The target was a CinA family protein from Alphaproteobacteria, possibly a single domain of it. Its binding site comprised a β-strand and the helices on either side, offering backbone hydrogen bonds, nonpolar surface and charged side chains.

Target sequence: MNASVARHAEKVVKEAKARRLTLATVESCTAGSLGLLLADVPGATDVFHGGFIVYTKANKVAAIGVPEALIEAHTAVSREVAEAMARGGIARSPADIAVAITGVAGPEPDEDGNPVGLVHVAAACRDGRMSHVERNFGKRSREENRNLSLEVALDLLEAVMRASEEPRKAG

Starting binder, a 68-residue miniprotein: MSKREVTVEDEDGNEREAELDTDSDSDIVILTLEDDDGREYDLIFPVDPDDPRSSAEWEGKRFFYERD

Folding the sequences together gives this model.
């Protein structure tokens, strides 16, 4: 486990706890590693509800409710599917924020021809707000691509938590 | 701390003013929207040196940020 990523996960858990926000994960190519990173942080019980590993297209449909037509139209490694995964995490958990990761860790492109190193990460908030990032890491090892994907997800969570403070009251 | 005005675009290419916030370890762009009840919501666009584009969405309204 990368020490830098683990330290970043500690920062995310600490920040979520300070803001009284709770998290869920929806993972494909990272195969549960984000959930493990968050769960390993002391005090994670206050923050992390758990997550979903939806490794295959079929399980994205069955377990997290991604519409099959969306995967057919955009492939599983796309903004649309990442956002549907995150939305599914919100719908199927009590979390305030669900973060979803779908991408190609390698060593080969996926069955749809998406290149190694392509990743989409989305974070859905319970109030309906959504943020998304696309990254193209290029050809790297499977482990390296997974670690970079985890860093992107942790960065997105931090960014979204800065905006998840209570909506401002009118005027 | 530094806040300055930047632009985001909706799906049709229409521009909206947003705020670049450089106050923390990572820069973010903040677009403030108002719902039909007058409540204000902040959409967050992460800013990354290696990723020039990000997007955010709320209630079917999507916006894009791209750093030149």
């Amino acid at each position: 486990m990368n020490a830098s990523v683990a330290r970043h996960a500690e920062k995310v858990v600490k920040e979520a706890k300070a803001r009284r926000l709770t998290l869920a994960t929806v993972e494909s190519c990272t195969a549960g590693s984000l959930g493990l990173l968050l769960a390993d942080v002391p005090g994670a019980t206050d923050v992390f509800h758990g997550g979903f590993i939806v490794y295959t297209k079929a399980n994205k449909v069955a377990a997290i409710g991604v519409p099959e037509a969306l995967i057919e139209a955009h492939t599983a490694v796309s903004r649309e599917v990442a956002e549907a995964m995150a939305r599914g995490g919100i719908a199927r958990s009590p979390a305030d924020i669900a973060v979803a990761i779908t991408g190609v860790a390698g060593p080969e492109p996926d069955e749809d021809g998406n290149p190694v190193g392509l990743v989409h990460v989305a974070a859905a908030c319970r109030d309906g707000r959504m943020s998304h990032v696309e990254r193209n890491f290029g050809k790297r090892s499977r482990e390296e691509n997974r670690n970079l994907s985890l860093e992107v997800a942790l960065d997105l969570l931090e960014a979204v938590m800065r905006a998840s403070e209570e909506p401002r009251k009118a005027g | 701390m530094s806040k300055r005005e930047v632009t985001v675009e909706d799906e049709d290419g229409n521009e909206r003013e947003a705020e670049l916030d450089t106050d923390s370890d990572s820069d973010i762009v903040i677009l403030t929207l108002e719902d039909d009840d007058g409540r204000e919501y902040d959409l967050i666009f992460p800013v990354d040196p290696d990723d020039p584009r990000s997007s955010a969405e709320w209630e079917g309204k999507r916006f894009f940020y791209e750093r030149d």

All structures and binding effects described here were model predictions, and experiments might tell a different story.

In the starting complex, binder residues Asp42, Ile44, Ser55 and Glu57 made backbone hydrogen bonds along the target strand from Arg129 to His132. Elsewhere, acidic binder residues paired with the target's Lys11, Arg87, Arg135, Arg162 and Arg168. Each candidate carried changes to the binder and was compared with the parent sequence, the best design up to that point.

The first candidate combined Asp21→Glu, Glu40→Val and Asp50→Glu, and was disfavored by the calculation. In the parent, strand residue Asp21 formed a salt bridge with target Arg162, Glu40 held target Arg168 through both charge and backbone, and loop residue Asp50 grazed target Arg135. Valine could not keep the salt bridge at position 40, a possible cost, but the candidate could not be placed reliably on the target.

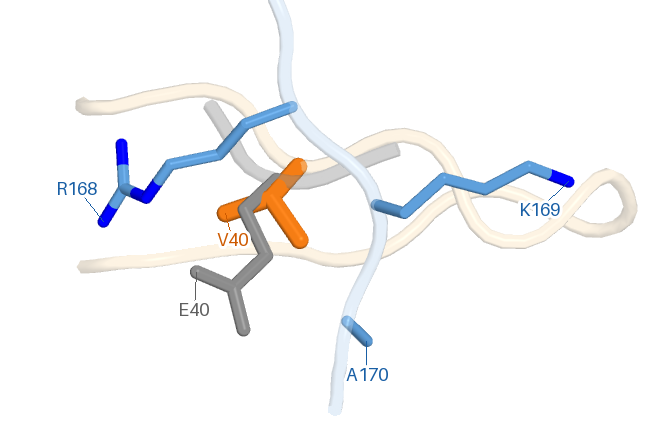
Glu40→Val near target Arg168, Lys169 and Ala170, with the old side chain in gray, the new one in orange and target residues in blue. Throughout, dashed lines are the polar contacts of just the one model drawn; the text counts only contacts that most of the models share.

Glu40→His, Asp51→Leu and Ser54→Gly together were predicted to destabilize the complex. Besides removing the acid facing target Arg168, they replaced a loop aspartate resting against target Arg135 and a strand serine brushing target His132. Glycine generally weakens β-strands, which may have contributed, although the binding geometry remained unresolved.

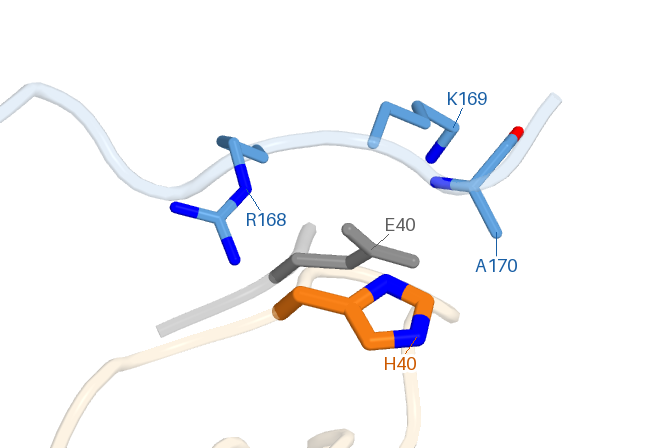
Glu40→His beside target Arg168, Lys169 and Ala170.

The pair Thr32→Lys and Ala56→Leu was disfavored. Both original strand residues made only glancing contact, Thr32 with target Arg168 and Ala56 with target Met130 and Ser131. No dependable arrangement emerged, so repulsion between lysine and arginine, or crowding by leucine, could only be conjectured.

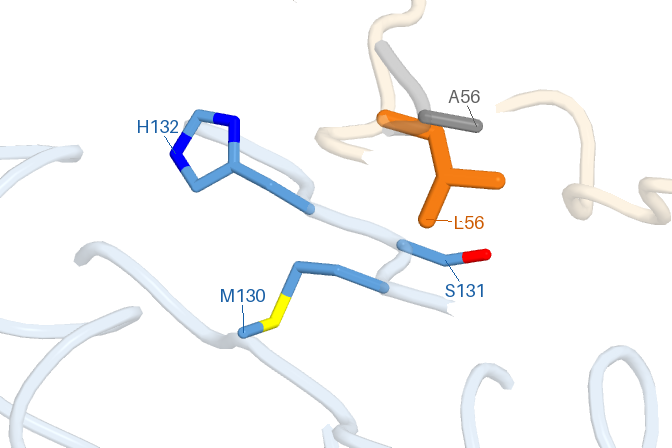
Ala56→Leu, overlaid on the parent's pose, near target Met130, Ser131 and His132.

With Glu40→Lys, Pro46→Met and Val47→Ile, the calculation strongly favored the new complex. Pro46, in a binder strand, had touched target Val133 and Leu156; the longer, flexible methionine kept both and also reached Asp155. In the adjoining loop, Val47 had lacked a steady partner, whereas Ile47 made a backbone hydrogen bond to target Arg135. Removing proline may have freed the chain to lie along the target strand.

Lys40 gave up the contacts with target Arg168 and only skimmed Glu165, and the binder's links to target Lys11 and Arg162 from residues 21, 24 and 25 disappeared. Meanwhile, binder Trp58 and Glu59 gained hydrogen bonds to the backbone of target Asp127 and Gly128, respectively. Better strand pairing apparently outweighed the lost salt bridges, though no single change could be credited. This candidate became the parent sequence.

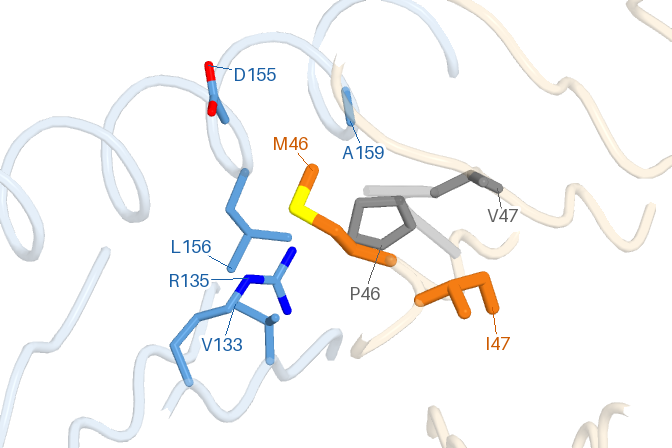
Pro46→Met and Val47→Ile among target Val133, Arg135, Asp155, Leu156 and Ala159.

Introducing Tyr41→Arg, Ile44→Val and Trp58→Tyr left predicted stability essentially unchanged. All were strand positions. Arginine lay against target Asp127, as tyrosine had. Val44 kept the backbone bond to target Ser131 and the contact with Ala159, but lost Ala163. Tyr58 still covered target Gly128 and Arg129, without tryptophan's hydrogen bond to Asp127. Preserving a branched nonpolar group at 44 and an aromatic ring at 58 seemed sufficient, and the parent was retained.

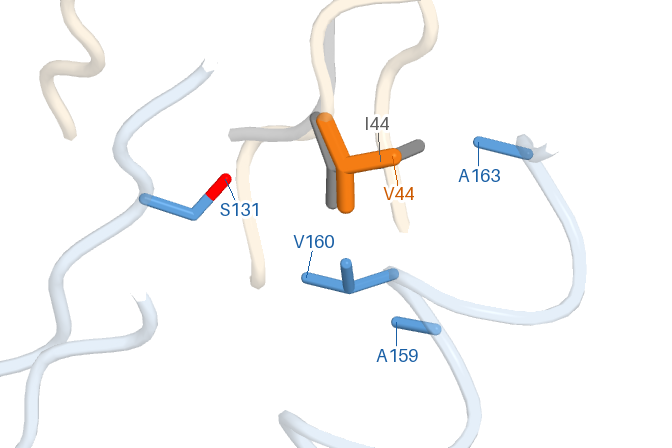
Ile44→Val with target Ser131, Ala159, Val160 and Ala163.

Leu43→Val with Ser55→Glu was predicted to destabilize the complex greatly. Leu43 had rested on target Arg129, whose long hydrocarbon stem can support nonpolar contact, while Ser55 lay lightly against target Arg79 and His132. Valine may have been too short, or glutamate too bulky for its strand position; the model found no trustworthy placement to distinguish these possibilities.

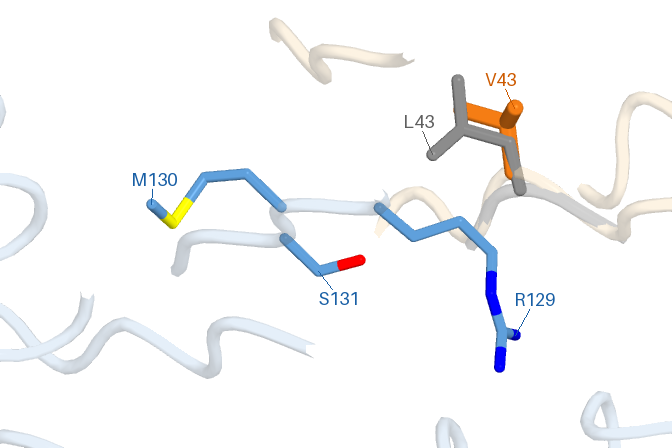
Leu43→Val, superimposed on the parent's pose, beside target Arg129, Met130 and Ser131.

A candidate bearing Glu57→Trp, Trp58→Asp and Arg62→Asn was heavily disfavored. In the parent, Glu57 paired with the backbone of target Met130 and formed a salt bridge with Arg87, while binder Arg62, on another strand, bridged to target Glu83. Each also lay near a like charge, target Glu83 and Arg79 respectively. Losing these bridges and the ring at 58 plausibly cost more than any relief from repulsion, and the binder's position became uncertain.

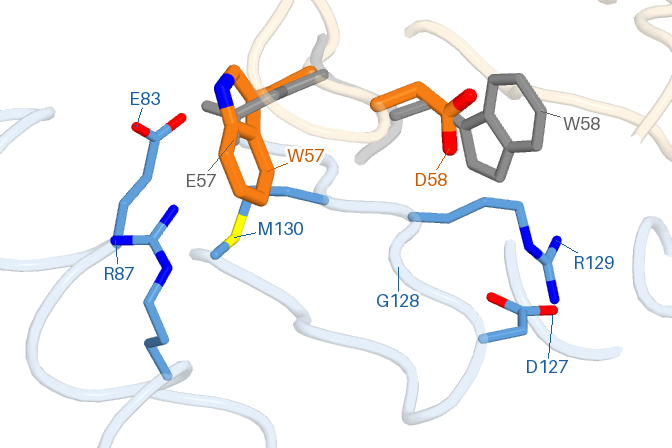
Glu57→Trp and Trp58→Asp, overlaid on the parent's pose, with target Glu83, Arg87 and Asp127 through Met130.

The calculation strongly disfavored Asp42→Tyr combined with Ala56→Asp. Asp42 had bonded through its backbone to target Arg129 and contacted Ala163, and Ala56 sat close to the same target strand. A large ring or a new charge might have disturbed the pairing, but no well-defined complex was obtained.

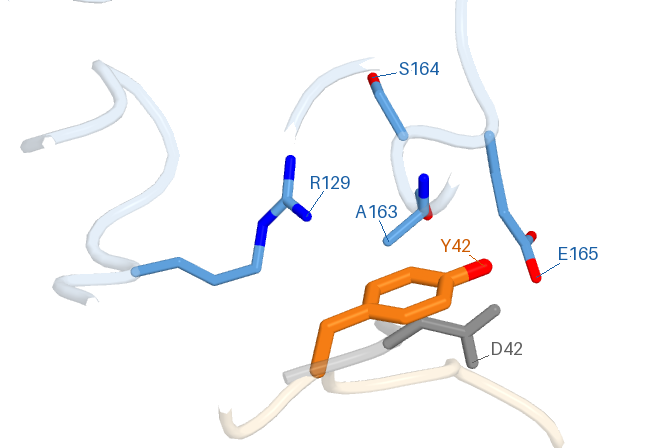
Asp42→Tyr, set onto the parent's pose, near target Arg129, Ala163, Ser164 and Glu165.

For Asp48→Lys with Trp58→Gln, a large destabilization was predicted, again without a reliable geometry. Loop residue Asp48 had been near target Glu134, so reversing its charge might have been expected to help. Glutamine, however, removed the aromatic surface over target Gly128 and Arg129. Since tyrosine had been tolerated there, loss of the ring was a reasonable suspect, though lysine could not be cleared.

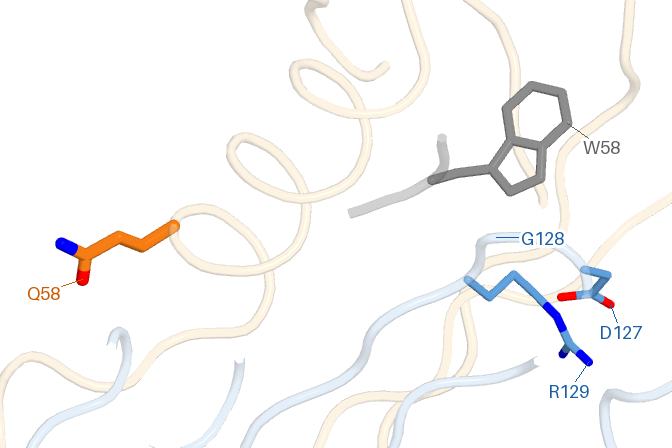
Trp58→Gln beside target Asp127, Gly128 and Arg129.

Met46→Glu and Asp50→Thr were sharply disfavored as a pair. The binder adopted a different pose, in which Glu46 formed a salt bridge with target Arg135 in place of methionine's contacts with Val133, Asp155 and Leu156. Thr50 lost the faint contact that aspartate had made with target Asn136. A new ion pair was apparently a poor exchange for covering a largely nonpolar patch.

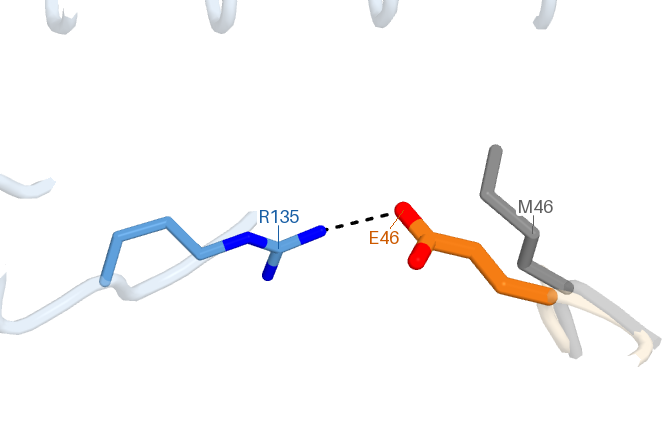
Met46→Glu near target Arg135, with the parent binder overlaid on the new pose.

Combining Ile47→Tyr with Ala56→Thr was predicted to be highly destabilizing, and the binder could not be positioned with confidence. Ile47 had bonded to target Arg135 through its backbone, which tyrosine could in principle also do, so the contacts offered no clear explanation. Threonine, like leucine and aspartate before it, enlarged Ala56 beside target Met130 and Ser131, hinting at limited room there.

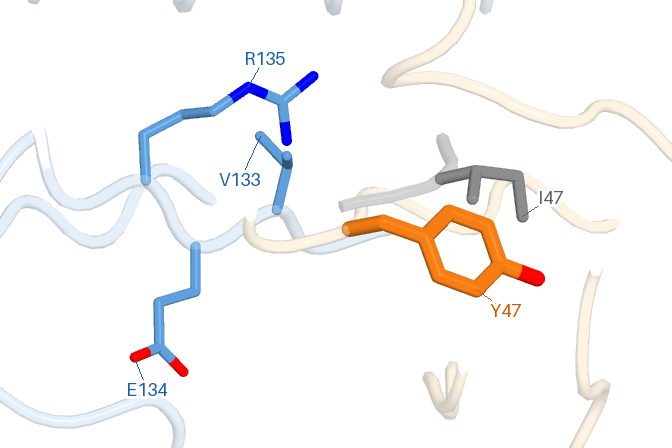
Ile47→Tyr, superimposed on the parent's pose, with target Val133, Glu134 and Arg135.

The changes Leu43→Phe, Glu57→Asp and Glu59→Asp were strongly disfavored despite their conservative chemistry. Phenylalanine put a rigid ring where leucine had met target Arg129. Shortening Glu57 may have drawn its charge away from target Arg87, and shortening loop residue Glu59 may have altered the backbone that paired with target Gly128. Without a settled pose, these remained inferences.

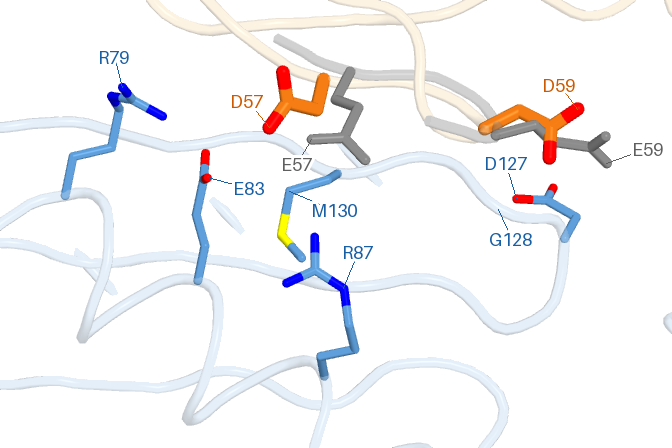
Glu57→Asp and Glu59→Asp, overlaid on the parent's pose, with target Arg79, Glu83, Arg87, Asp127, Gly128 and Met130.

Tyr41→Lys together with Arg62→Tyr was predicted to destabilize the complex severely and gave no credible placement. Position 41, next to target Asp127, had already accepted a positive side chain in arginine. Suspicion therefore fell more on position 62, where tyrosine could not sustain the salt bridge to target Glu83.

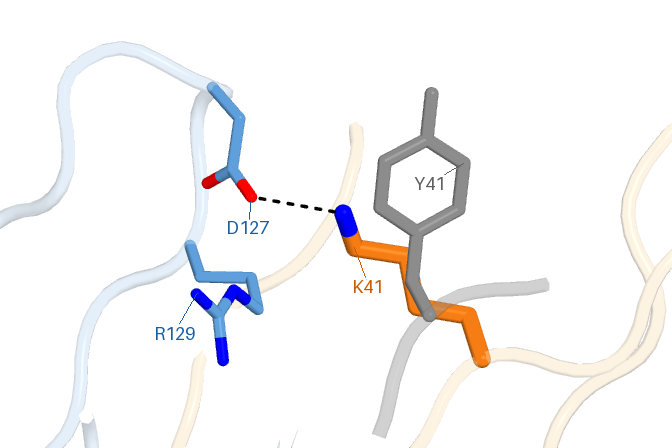
Tyr41→Lys near target Asp127 and Arg129.

The candidate with Lys40→Ile and Arg62→Met was also disfavored by a wide margin, its geometry undetermined. Lys40 had made only marginal contact with target Glu165, whereas methionine kept much of Arg62's length but none of its charge. This again suggested a need for the bridge to target Glu83, although an effect at position 40 could not be excluded.

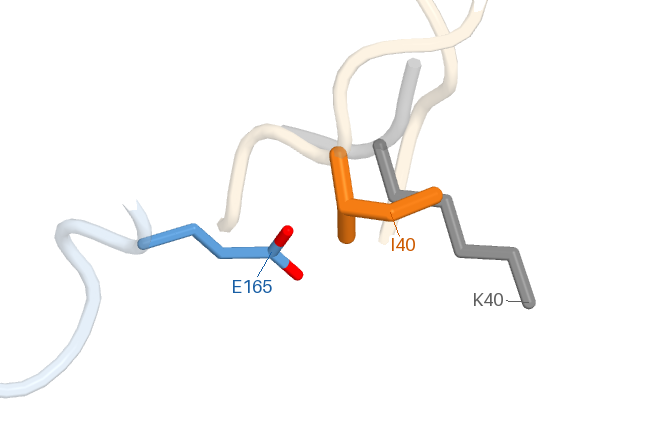
Lys40→Ile, set onto the parent's pose, beside target Glu165.

Ser24→Arg and Asp68→Arg were predicted to stabilize the complex greatly. Neither loop position had a steady target contact in the parent. Arg24 now formed a salt bridge with Asp155 on the target helix, and nearby binder Ser26 gained a hydrogen bond to the same aspartate. Arg68 remained without a partner, so Arg24 was the likelier contributor, though both changes made this acidic binder less negative. Both were carried into the new parent sequence.

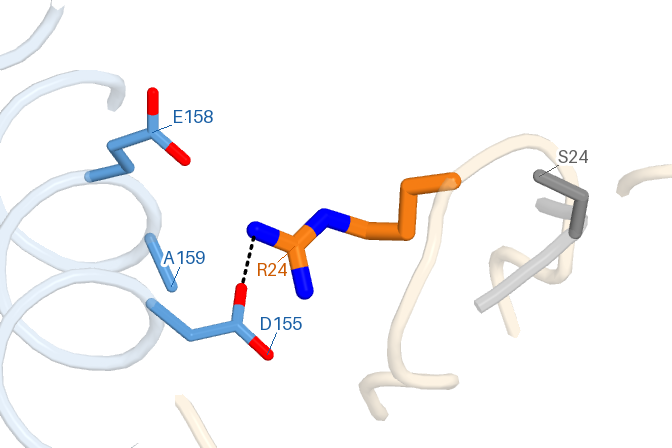
Ser24→Arg with target Asp155, Glu158 and Ala159, the parent binder overlaid on the new pose.

The calculation favored Ile30→Val with Asp48→Asn. Strand residue Ile30 had just reached target Arg162, and valine made no lasting contact. Asp48 had only grazed target Glu134 and Arg135, whereas Asn48 hydrogen-bonded to the backbone of Glu134. Asparagine is similar in size to aspartate but is neutral and can donate a hydrogen bond, which probably suited this acidic neighbor. The candidate became the parent sequence.

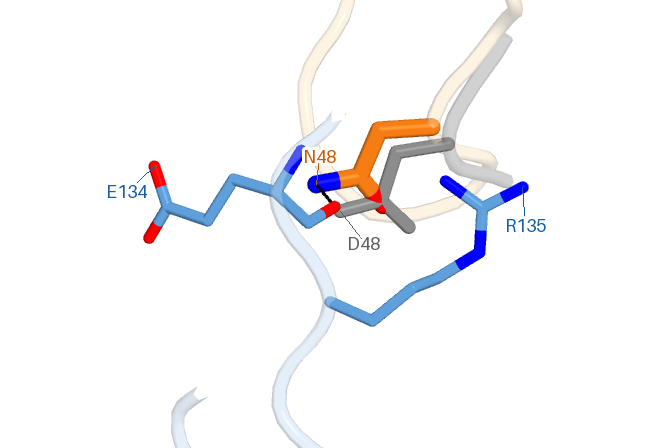
Asp48→Asn beside target Glu134 and Arg135.

Arg24→Gly, Met46→Lys and Asn48→Asp together were strongly disfavored. The pose shifted. Gly24 lost arginine's salt bridge to target Asp155 and its contact with Ala159, merely brushing Arg162, and Asp48 lost the bond to target Glu134. Lys46 bridged to target Asp155 but no longer covered Val133 and Leu156. As with glutamate, a charge at 46 appeared unable to replace nonpolar contact, although the other losses shared the possible blame.

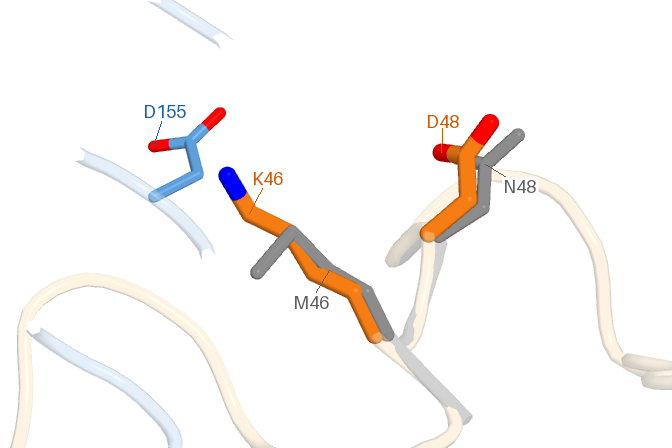
Met46→Lys and Asn48→Asp with target Asp155, the parent binder overlaid on the new pose.

The best design overall carried Ser24→Arg, Ile30→Val, Glu40→Lys, Pro46→Met, Val47→Ile, Asp48→Asn and Asp68→Arg. It was strongly favored over the starting binder, and its interface was predicted with confidence.

Final sequence: MSKREVTVEDEDGNEREAELDTDRDSDIVVLTLEDDDGRKYDLIFMINPDDPRSSAEWEGKRFFYERR

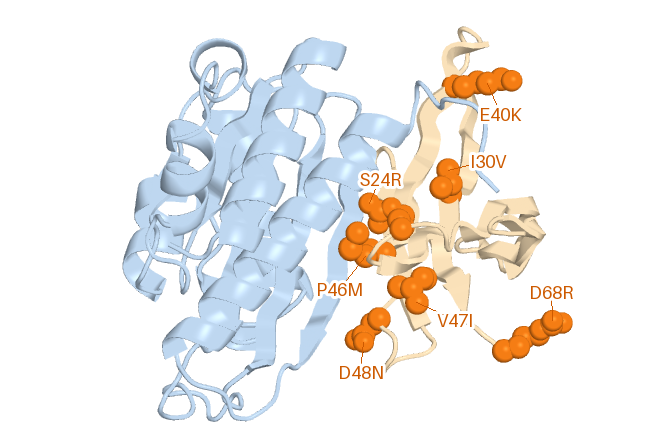
The final complex, with the target in pale blue, the binder in pale orange and side chains that differ from the start as orange spheres.

For this target, the predictions favored a binder that followed the strand from Gly128 to Arg135, making backbone hydrogen bonds through binder positions 42, 44, 47, 57 and 59. Nonpolar side chains supported that pairing: methionine at 46 against target Val133 and Leu156, isoleucine or valine at 44 against target Ala159, leucine at 43 against target Arg129, and an aromatic ring at 58 over target Gly128 and Arg129. Around them, the favored polar groups were binder Arg24 and Ser26 for target Asp155, binder Glu57 for target Arg87, binder Arg62 for target Glu83, and a neutral amide at 48 for the backbone of target Glu134.

The predictions argued against a charge at 46, anything larger than alanine at 56, resizing Leu43, losing the ring at 58, and replacing Glu57 or Arg62, although each was tested only alongside other changes. Salt bridges appeared most useful when they supplemented strand pairing and nonpolar contact, and those to target Lys11, Arg162 and Arg168 were dispensable in the favored complex.